Side-chain changes in a minibinder against a Desertifilum thioredoxin family protein

The target is a thioredoxin family protein from Desertifilum, and the sequence used may be a single domain of it.

Target sequence: MHLVVIKFSSLTCATCQQMSRFDRRLVEEMGLTMVDVKMQDTATYKQYRHILLAQYPRKVGMQWPTYLVCQFPIETYQILGEISGEQQPQTFQQQLQAILALPEA

Starting binder, a 73-residue minibinder: GPRRLSAEAVVAEFLREARRLGLKGADPQPLFEAFLRLFRERAEALGSPPLTQRERAEAMVSVVDFALDEDDQ

Backbone model:
Amino acid sequence: MHLVVIKFSSLTCATCQQMSRFDRRLVEEMGLTMVDVKMQDTATYKQYRHILLAQYPRKVGMQWPTYLVCQFPIETYQILGEISGEQQPQTFQQQLQAILALPEA
Amino acid sequence: GPRRLSAEAVVAEFLREARRLGLKGADPQPLFEAFLRLFRERAEALGSPPLTQRERAEAMVSVVDFALDEDDQ
């Protein structure tokens, strides 16, 4: 069992590019693995699509980037929480900590 | 007053036409760009606002799923 942050994004999304400046670093500093799923990488998207649609079964209410914090193995995944859209680095970290029920410093 | 153009309705119409034209399996990026042009042209004609970021993300998922033959069949 391990925790994975799945980022769904688009290569043509400016917000996705801004978040990429810090998102992997902050996720990895917390000891988590990040998987970056770009919609243009259709082979990778096919592997993770079912998790995105479990969160958004009607394809409504999502924003790029969408981060799904998951408990793996993938065959029995559980979505623990969601972060989406533009965030400041501190806010992104705080939201991730809150989803994981970690103490704030 | 004028009504906001429905992104959901326009993407559904666009994808019905794309299916009729046999475009399943096409590269989703040019297909999505074609949808964006159609939506912009119609929104301008009606004075409707542009797509929101949420609507763009939702439409992108629908277009990619169509291109992968993963749409609602």
């Amino acid at each position: 069992m391990h925790l994975v942050v799945i980022k769904f994004s688009s290569l043509t999304c400016a917000t996705c590019q801004q978040m990429s400046r810090f998102d992997r670093r902050l996720v990895e500093e917390m000891g988590l693995t990040m998987v970056d799923v770009k919609m243009q990488d259709t082979a990778t998207y096919k592997q993770y699509r079912h998790i995105l649609l479990a969160q958004y079964p009607r394809k409504v209410g999502m924003q790029w980037p969408t981060y799904l914090v998951c408990q793996f193995p993938i065959e029995t995944y559980q979505i623990l929480g969601e972060i989406s859209g533009e965030q400041q680095p501190q806010t992104f970290q705080q939201q991730l900590q809150a989803i994981l029920a970690l103490p704030e410093a | 007053g004028p009504r906001r153009l429905s992104a959901e309705a326009v993407v559904a119409e666009f994808l019905r036409e794309a299916r009729r034209l046999g475009l399943k399996g096409a590269d989703p990026q040019p297909l999505f760009e074609a949808f964006l042009r159609l939506f912009r042209e119609r929104a301008e004609a009606l004075g409707s606002p542009p797509l929101t970021q949420r609507e763009r993300a939702e439409a992108m998922v629908s277009v990619v799923d169509f291109a992968l033959d993963e749409d609602d069949q």

The site on the target combines a helical stretch bearing T42, Y45, K46 and R49 with loops carrying M39, Q40 and the run from K59 to W64. The starting binder meets it mainly through its third helix, with some contact from the second. Every structure and every effect on binding here comes from a model's prediction, not from measurement. Each candidate is made from the best design so far, the baseline, and compared with it. Changed positions always belong to the binder.

The first candidate changes E to D at position 58. The glutamate rests against the target's V60 and hydrogen bonds to the backbone of G61. This candidate ranks lower. The aspartate keeps those partners and adds contact with the target's K59 and M62, including a backbone hydrogen bond to M62, so the contacts alone do not explain the drop.

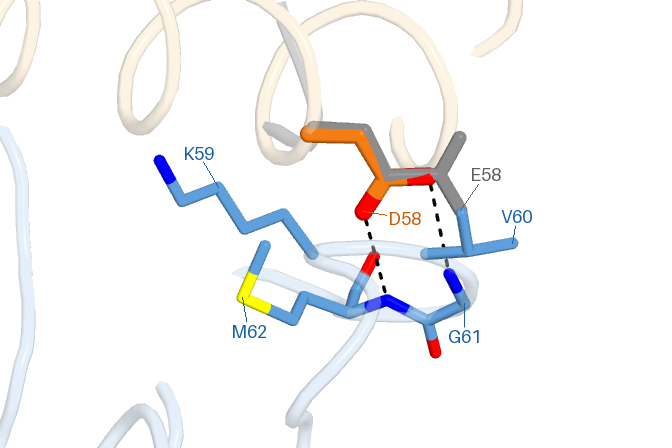
E to D at position 58 beside the target's K59, V60, G61 and M62, with the old side chain gray, the new one orange and target residues blue. These views use one predicted model apiece and draw its polar contacts as dashes; the description keeps to bonds found in a majority of the models.

Next is A to E at position 57, where the alanine sits against the target's M62, Q63 and W64. The change is expected to reduce affinity. The glutamate retains only W64, although the binder's E58 now reaches M62. A longer, charged side chain probably fits poorly where a methyl group lies close to the loop.

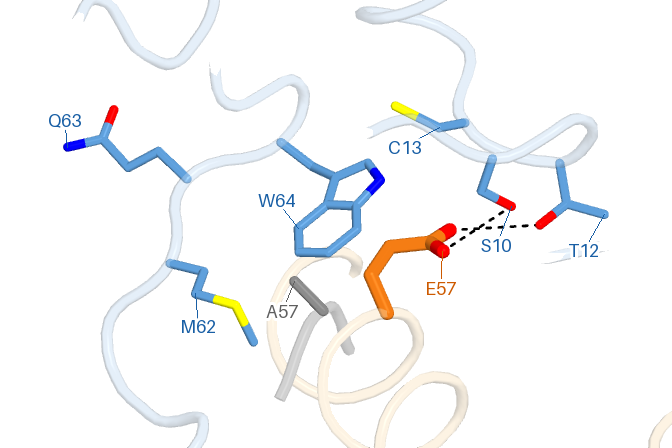
A to E at position 57, with the target's S10, T12, C13, M62, Q63 and W64.

In the second helix, P to K at position 28 replaces a proline that touches the target's T42. The candidate is predicted to bind more weakly. Lysine still touches T42, but the surroundings shift: the binder's F32 gains the target's Q40 and T42, and its Q53 bonds to T15, while its Q29 loses a hydrogen bond to Q40 and its L68 leaves T42. The rigid proline may help set how this helix meets the target.

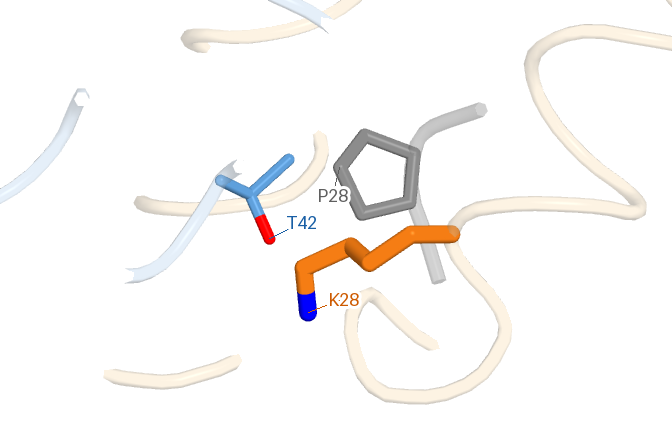
P to K at position 28 near the target's T42, with the old binder laid onto the new pose.

One candidate pairs V to A at position 61 with V to I at position 64. The first valine contacts the target's K59, M62 and W64, the second its M39 and Y45. The pair ranks far lower, and the model cannot place the binder reliably. Disturbed nonpolar packing is a plausible cause, but this candidate cannot separate the two changes.

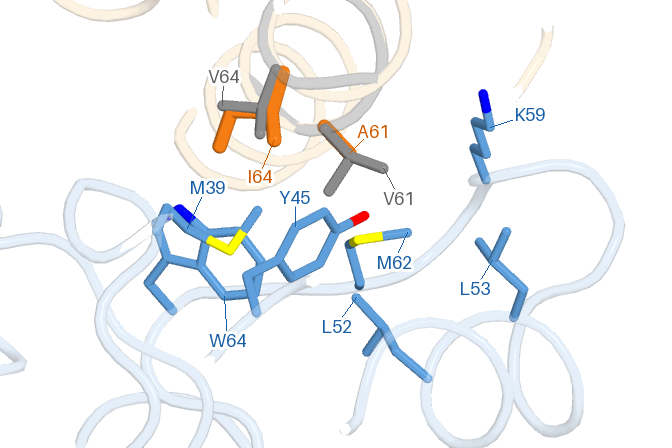
V to A at position 61 and V to I at position 64, laid onto the earlier pose, with the target's M39, Y45, L52, L53, K59, M62 and W64.

S to N at position 62 alters a residue that only grazes the target's K59. It is expected to enhance affinity. The asparagine is just as peripheral, so the contacts offer no explanation. N62 is carried forward in the new baseline.

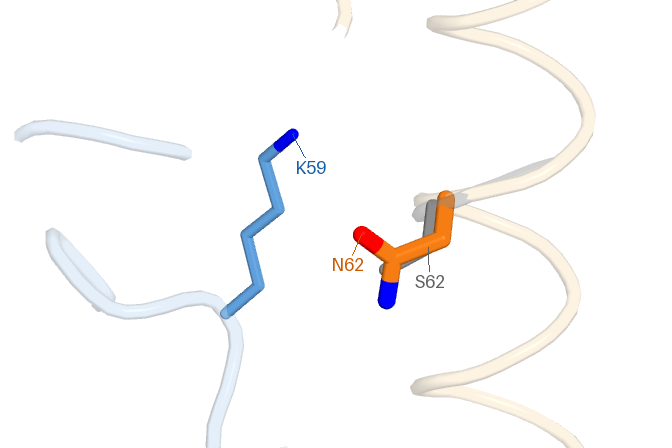
S to N at position 62 beside the target's K59.

D to L at position 65 replaces an aspartate that hydrogen bonds to the target's Y45, lies against R49 and forms salt bridges with R49 and K59. Predicted binding is much weaker, with no dependable arrangement of the complex. Leucine can make none of these polar bonds, which likely leaves the target's positive charges short of a partner.

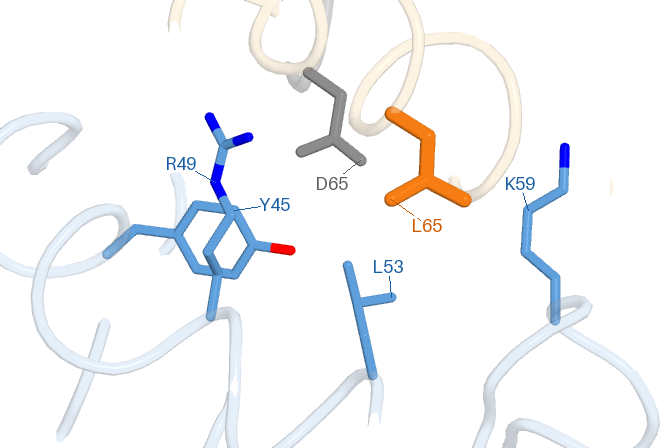
D to L at position 65, with the target's Y45, R49, L53 and K59.

With V to E at position 64, an acid takes the place of the valine lying against the target's M39 and Y45. This is expected to reduce affinity sharply, and the binder's placement becomes uncertain. Burying a charge against methionine and an aromatic ring probably costs too much lost hydration.

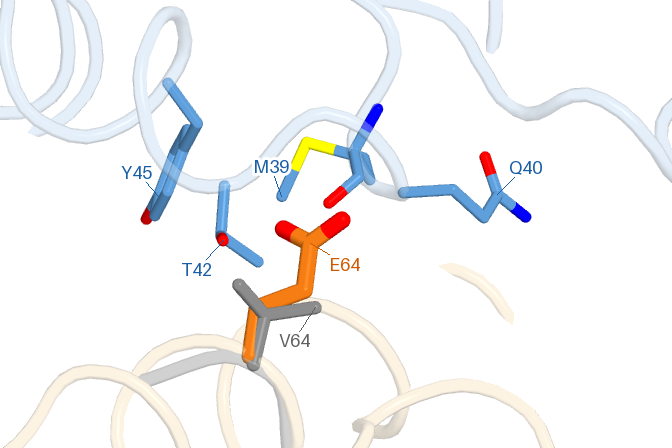
V to E at position 64, laid onto the earlier pose, with the target's M39, Q40, T42 and Y45.

Q to R at position 29 concerns a glutamine that both touches and hydrogen bonds to the target's Q40. The candidate ranks lower. Arginine hardly reaches Q40; the binder's A57 also loses the target's M62, and its E70 loses a backbone hydrogen bond to R49. The neutral amide seems better matched to Q40 than a long, positive side chain.

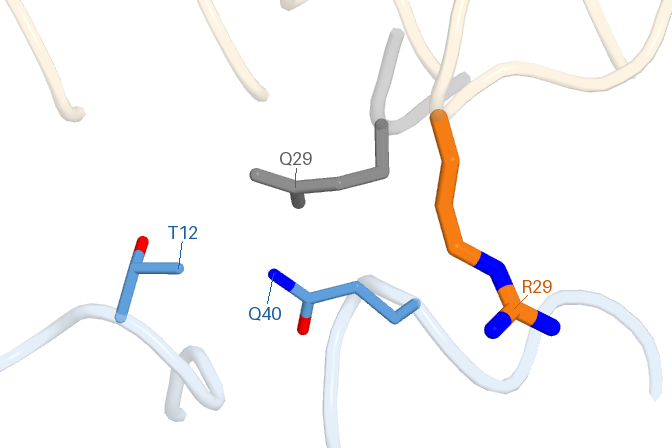
Q to R at position 29, with the target's T12 and Q40.

Another candidate combines V to A at position 64 with L to K at position 68. The valine contacts the target's M39 and Y45, the leucine its T42 and Y45. The result is predicted to bind far more weakly, and no trustworthy complex emerges. Both changes may weaken the nonpolar cover over Y45, and the lysine brings positive charge near the target's K46 and R49, but neither change can be blamed alone.

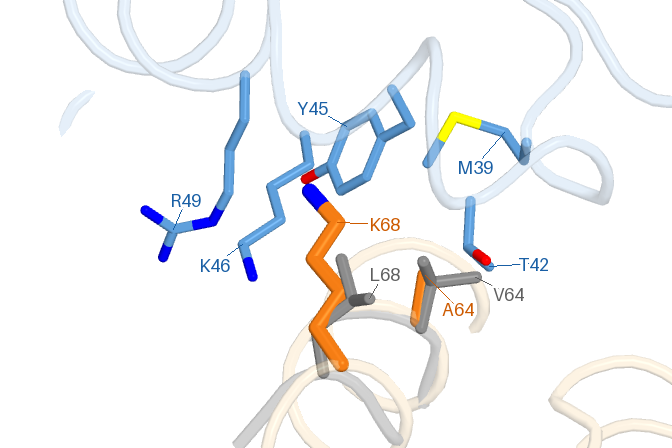
V to A at position 64 and L to K at position 68, laid onto the earlier pose, with the target's M39, T42, Y45, K46 and R49.

V to L at position 61 enlarges the residue nestled among the target's K59, M62 and W64. It ranks far lower. Leucine keeps K59 and M62 and reaches Y45 and L52, but loses W64. The binder's Q29, R54 and A57 also give up contacts with the target's Q40, G61 and M62, respectively. The larger side chain may push the helix out of its seat.

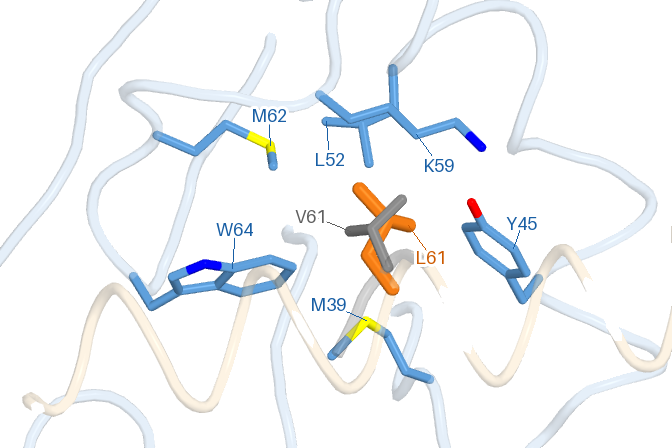
V to L at position 61, with the target's M39, Y45, L52, K59, M62 and W64.

L to F at position 68 puts a ring where leucine meets the target's T42 and Y45. A large loss of affinity is expected, and the model settles on no convincing binding mode. As both residues are nonpolar, the difficulty is probably the ring's size or shape.

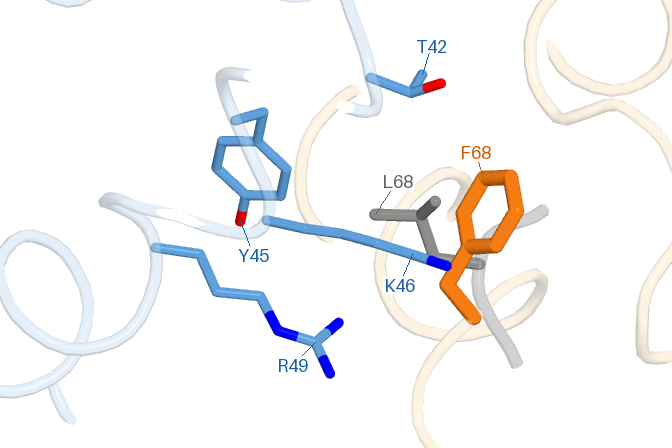
L to F at position 68, with the target's T42, Y45, K46 and R49.

Q to S at position 29 comes together with A to W at position 57. In the baseline, the glutamine bonds to the target's Q40 and the alanine touches M62 and W64. This candidate is predicted to bind more weakly. Serine only brushes Q40, while tryptophan spreads over the target's F8, S9, M39, M62, Q63 and W64 and bonds to the Q63 backbone. Meanwhile the binder's R54 loses its bond to the target's G61, and its V61 loses W64. The broader contact does not yield a net gain, though either change could be responsible.

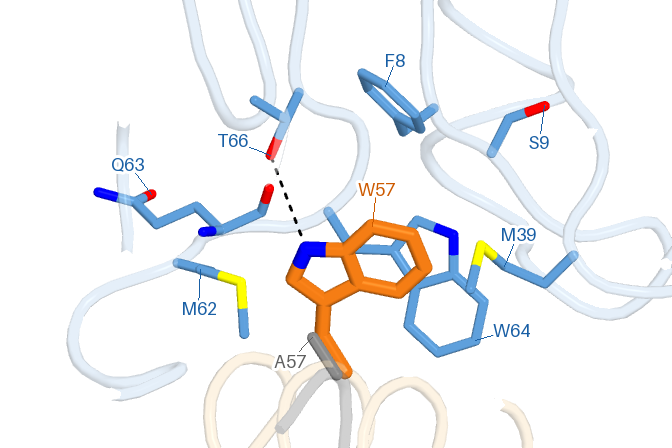
A to W at position 57, with the target's F8, S9, M39, M62, Q63, W64 and T66.

V to M at position 64 lengthens the side chain facing the target's M39 and Y45. Predicted affinity is essentially unchanged, and the baseline stays. Methionine keeps both partners amid small rearrangements, such as the binder's Q29 bonding to the target's M39 backbone instead of Q40. The position appears to have room for a longer uncharged residue.

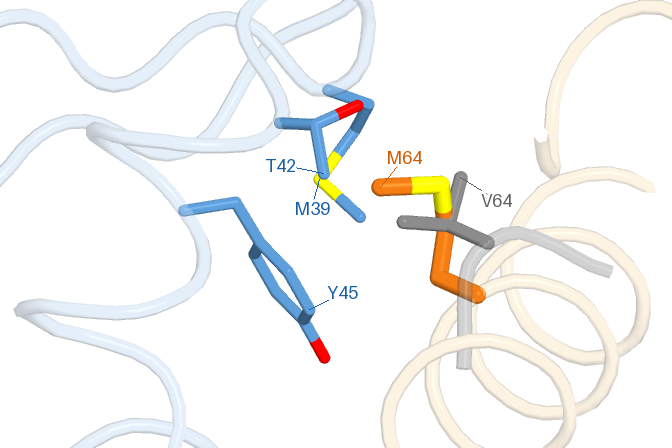
V to M at position 64, with the target's M39, T42 and Y45.

V to A at position 61 now appears alone, trimming the valine that contacts the target's K59, M62 and W64. It ranks far lower, without a reliable placement. This change is therefore enough to account for the earlier result when paired with isoleucine at position 64. Taken with the leucine variant, it suggests a pocket closely fitted to valine.

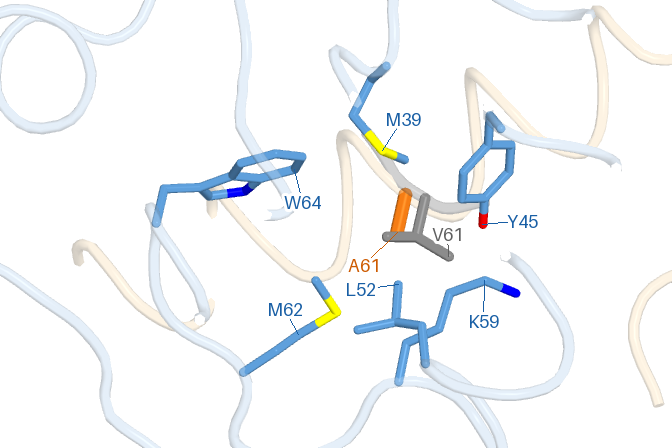
V to A at position 61, with the target's M39, Y45, L52, K59, M62 and W64.

M to E at position 60 replaces a methionine lying against the target's M39 and Q40. The candidate is predicted to bind more tightly. Glutamate keeps M39 and adds hydrogen bonds to the target's S10 and W64. The target's R49 trades contacts with the binder's D65 and E70 for a salt bridge to its D69. The acid likely suits this spot because hydrogen-bond donors are within reach. E60 joins N62 in the baseline.

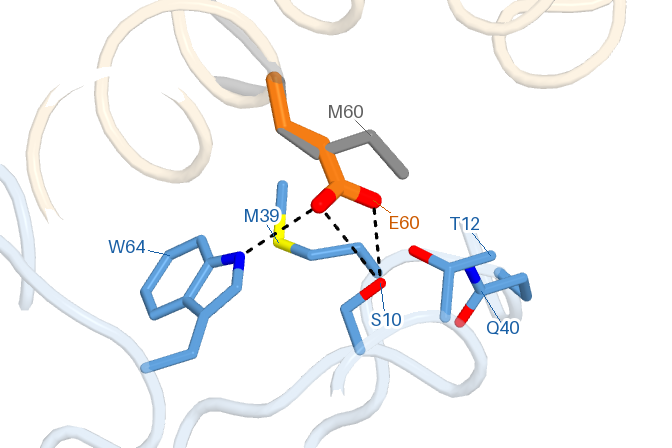
M to E at position 60, with the target's S10, T12, M39, Q40 and W64.

R to K at position 40 is combined with V to Y at position 64. The arginine has no consistent target contact, and the valine touches the target's M39 and Y45. Together the changes are expected to enhance affinity. Lysine likewise stays clear of the target, while tyrosine lies against M39 and T42 instead of M39 and Y45. The ring's broad surface is a plausible source of the gain, but its share is not isolated. Both changes enter the baseline.

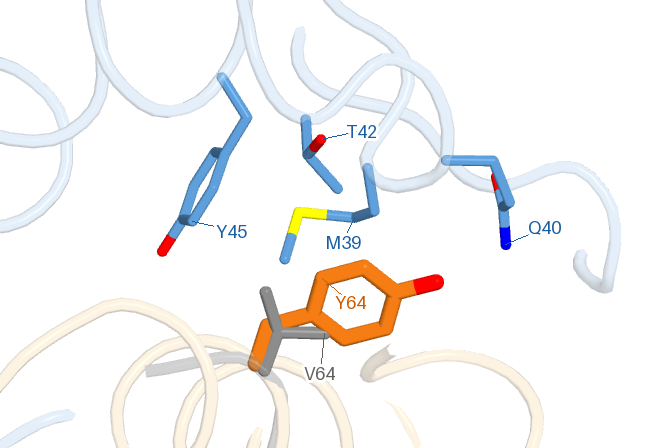
V to Y at position 64, with the target's M39, Q40, T42 and Y45.

D to F at position 65 replaces the aspartate bonded to the target's Y45, R49 and K59. The candidate ranks lower. Phenylalanine rests against the target's L53 and K59, but the polar bonds are gone, as is the salt bridge from the binder's D69 to R49. The binder's Q53, E58 and N62 gain contacts along the target's loop. As with leucine, nonpolar contact seems a poor substitute for charge pairing here.

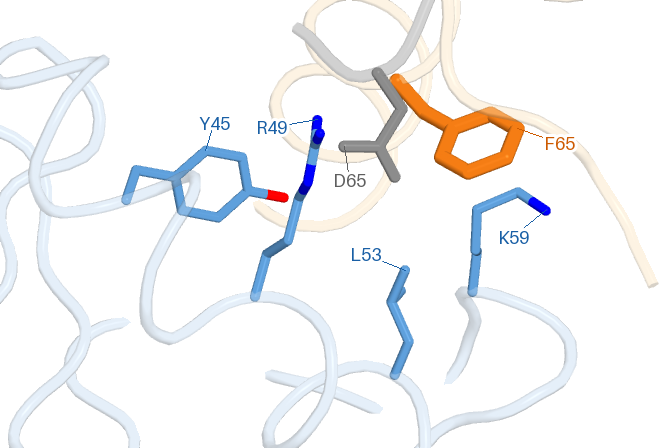
D to F at position 65, with the target's Y45, R49, L53 and K59.

The best design overall carries K40, E60, N62 and Y64. It ranks far higher than the start, and its interface is predicted with confidence.

Final sequence: GPRRLSAEAVVAEFLREARRLGLKGADPQPLFEAFLRLFKERAEALGSPPLTQRERAEAEVNVYDFALDEDDQ

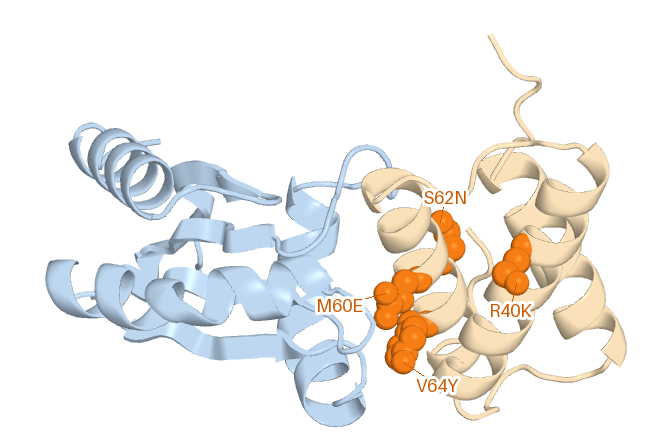
The final complex, with the target pale blue, the binder pale orange and side chains that differ from the start as orange spheres.

The predictions favor a binder whose third helix combines closely fitted nonpolar residues with well-placed acids. They favor valine at position 61 against the target's K59, M62 and W64, with neither alanine nor leucine, and leucine rather than phenylalanine at position 68 over the target's T42, Y45 and K46. Position 64, beside the target's M39, allows more variety: methionine is tolerated and tyrosine features in the best design, but glutamate should be avoided.

Acids are favored where the target offers polar partners: the binder's E60 toward the target's S10, Q40 and W64, and its D65 toward Y45, R49 and K59, where nonpolar replacements rank lower. At the edges, the predictions support keeping the binder's P28, Q29, a small A57 and the full-length E58, along with N62, whose benefit is unexplained. They give no support to adding bulk merely to touch more of the target.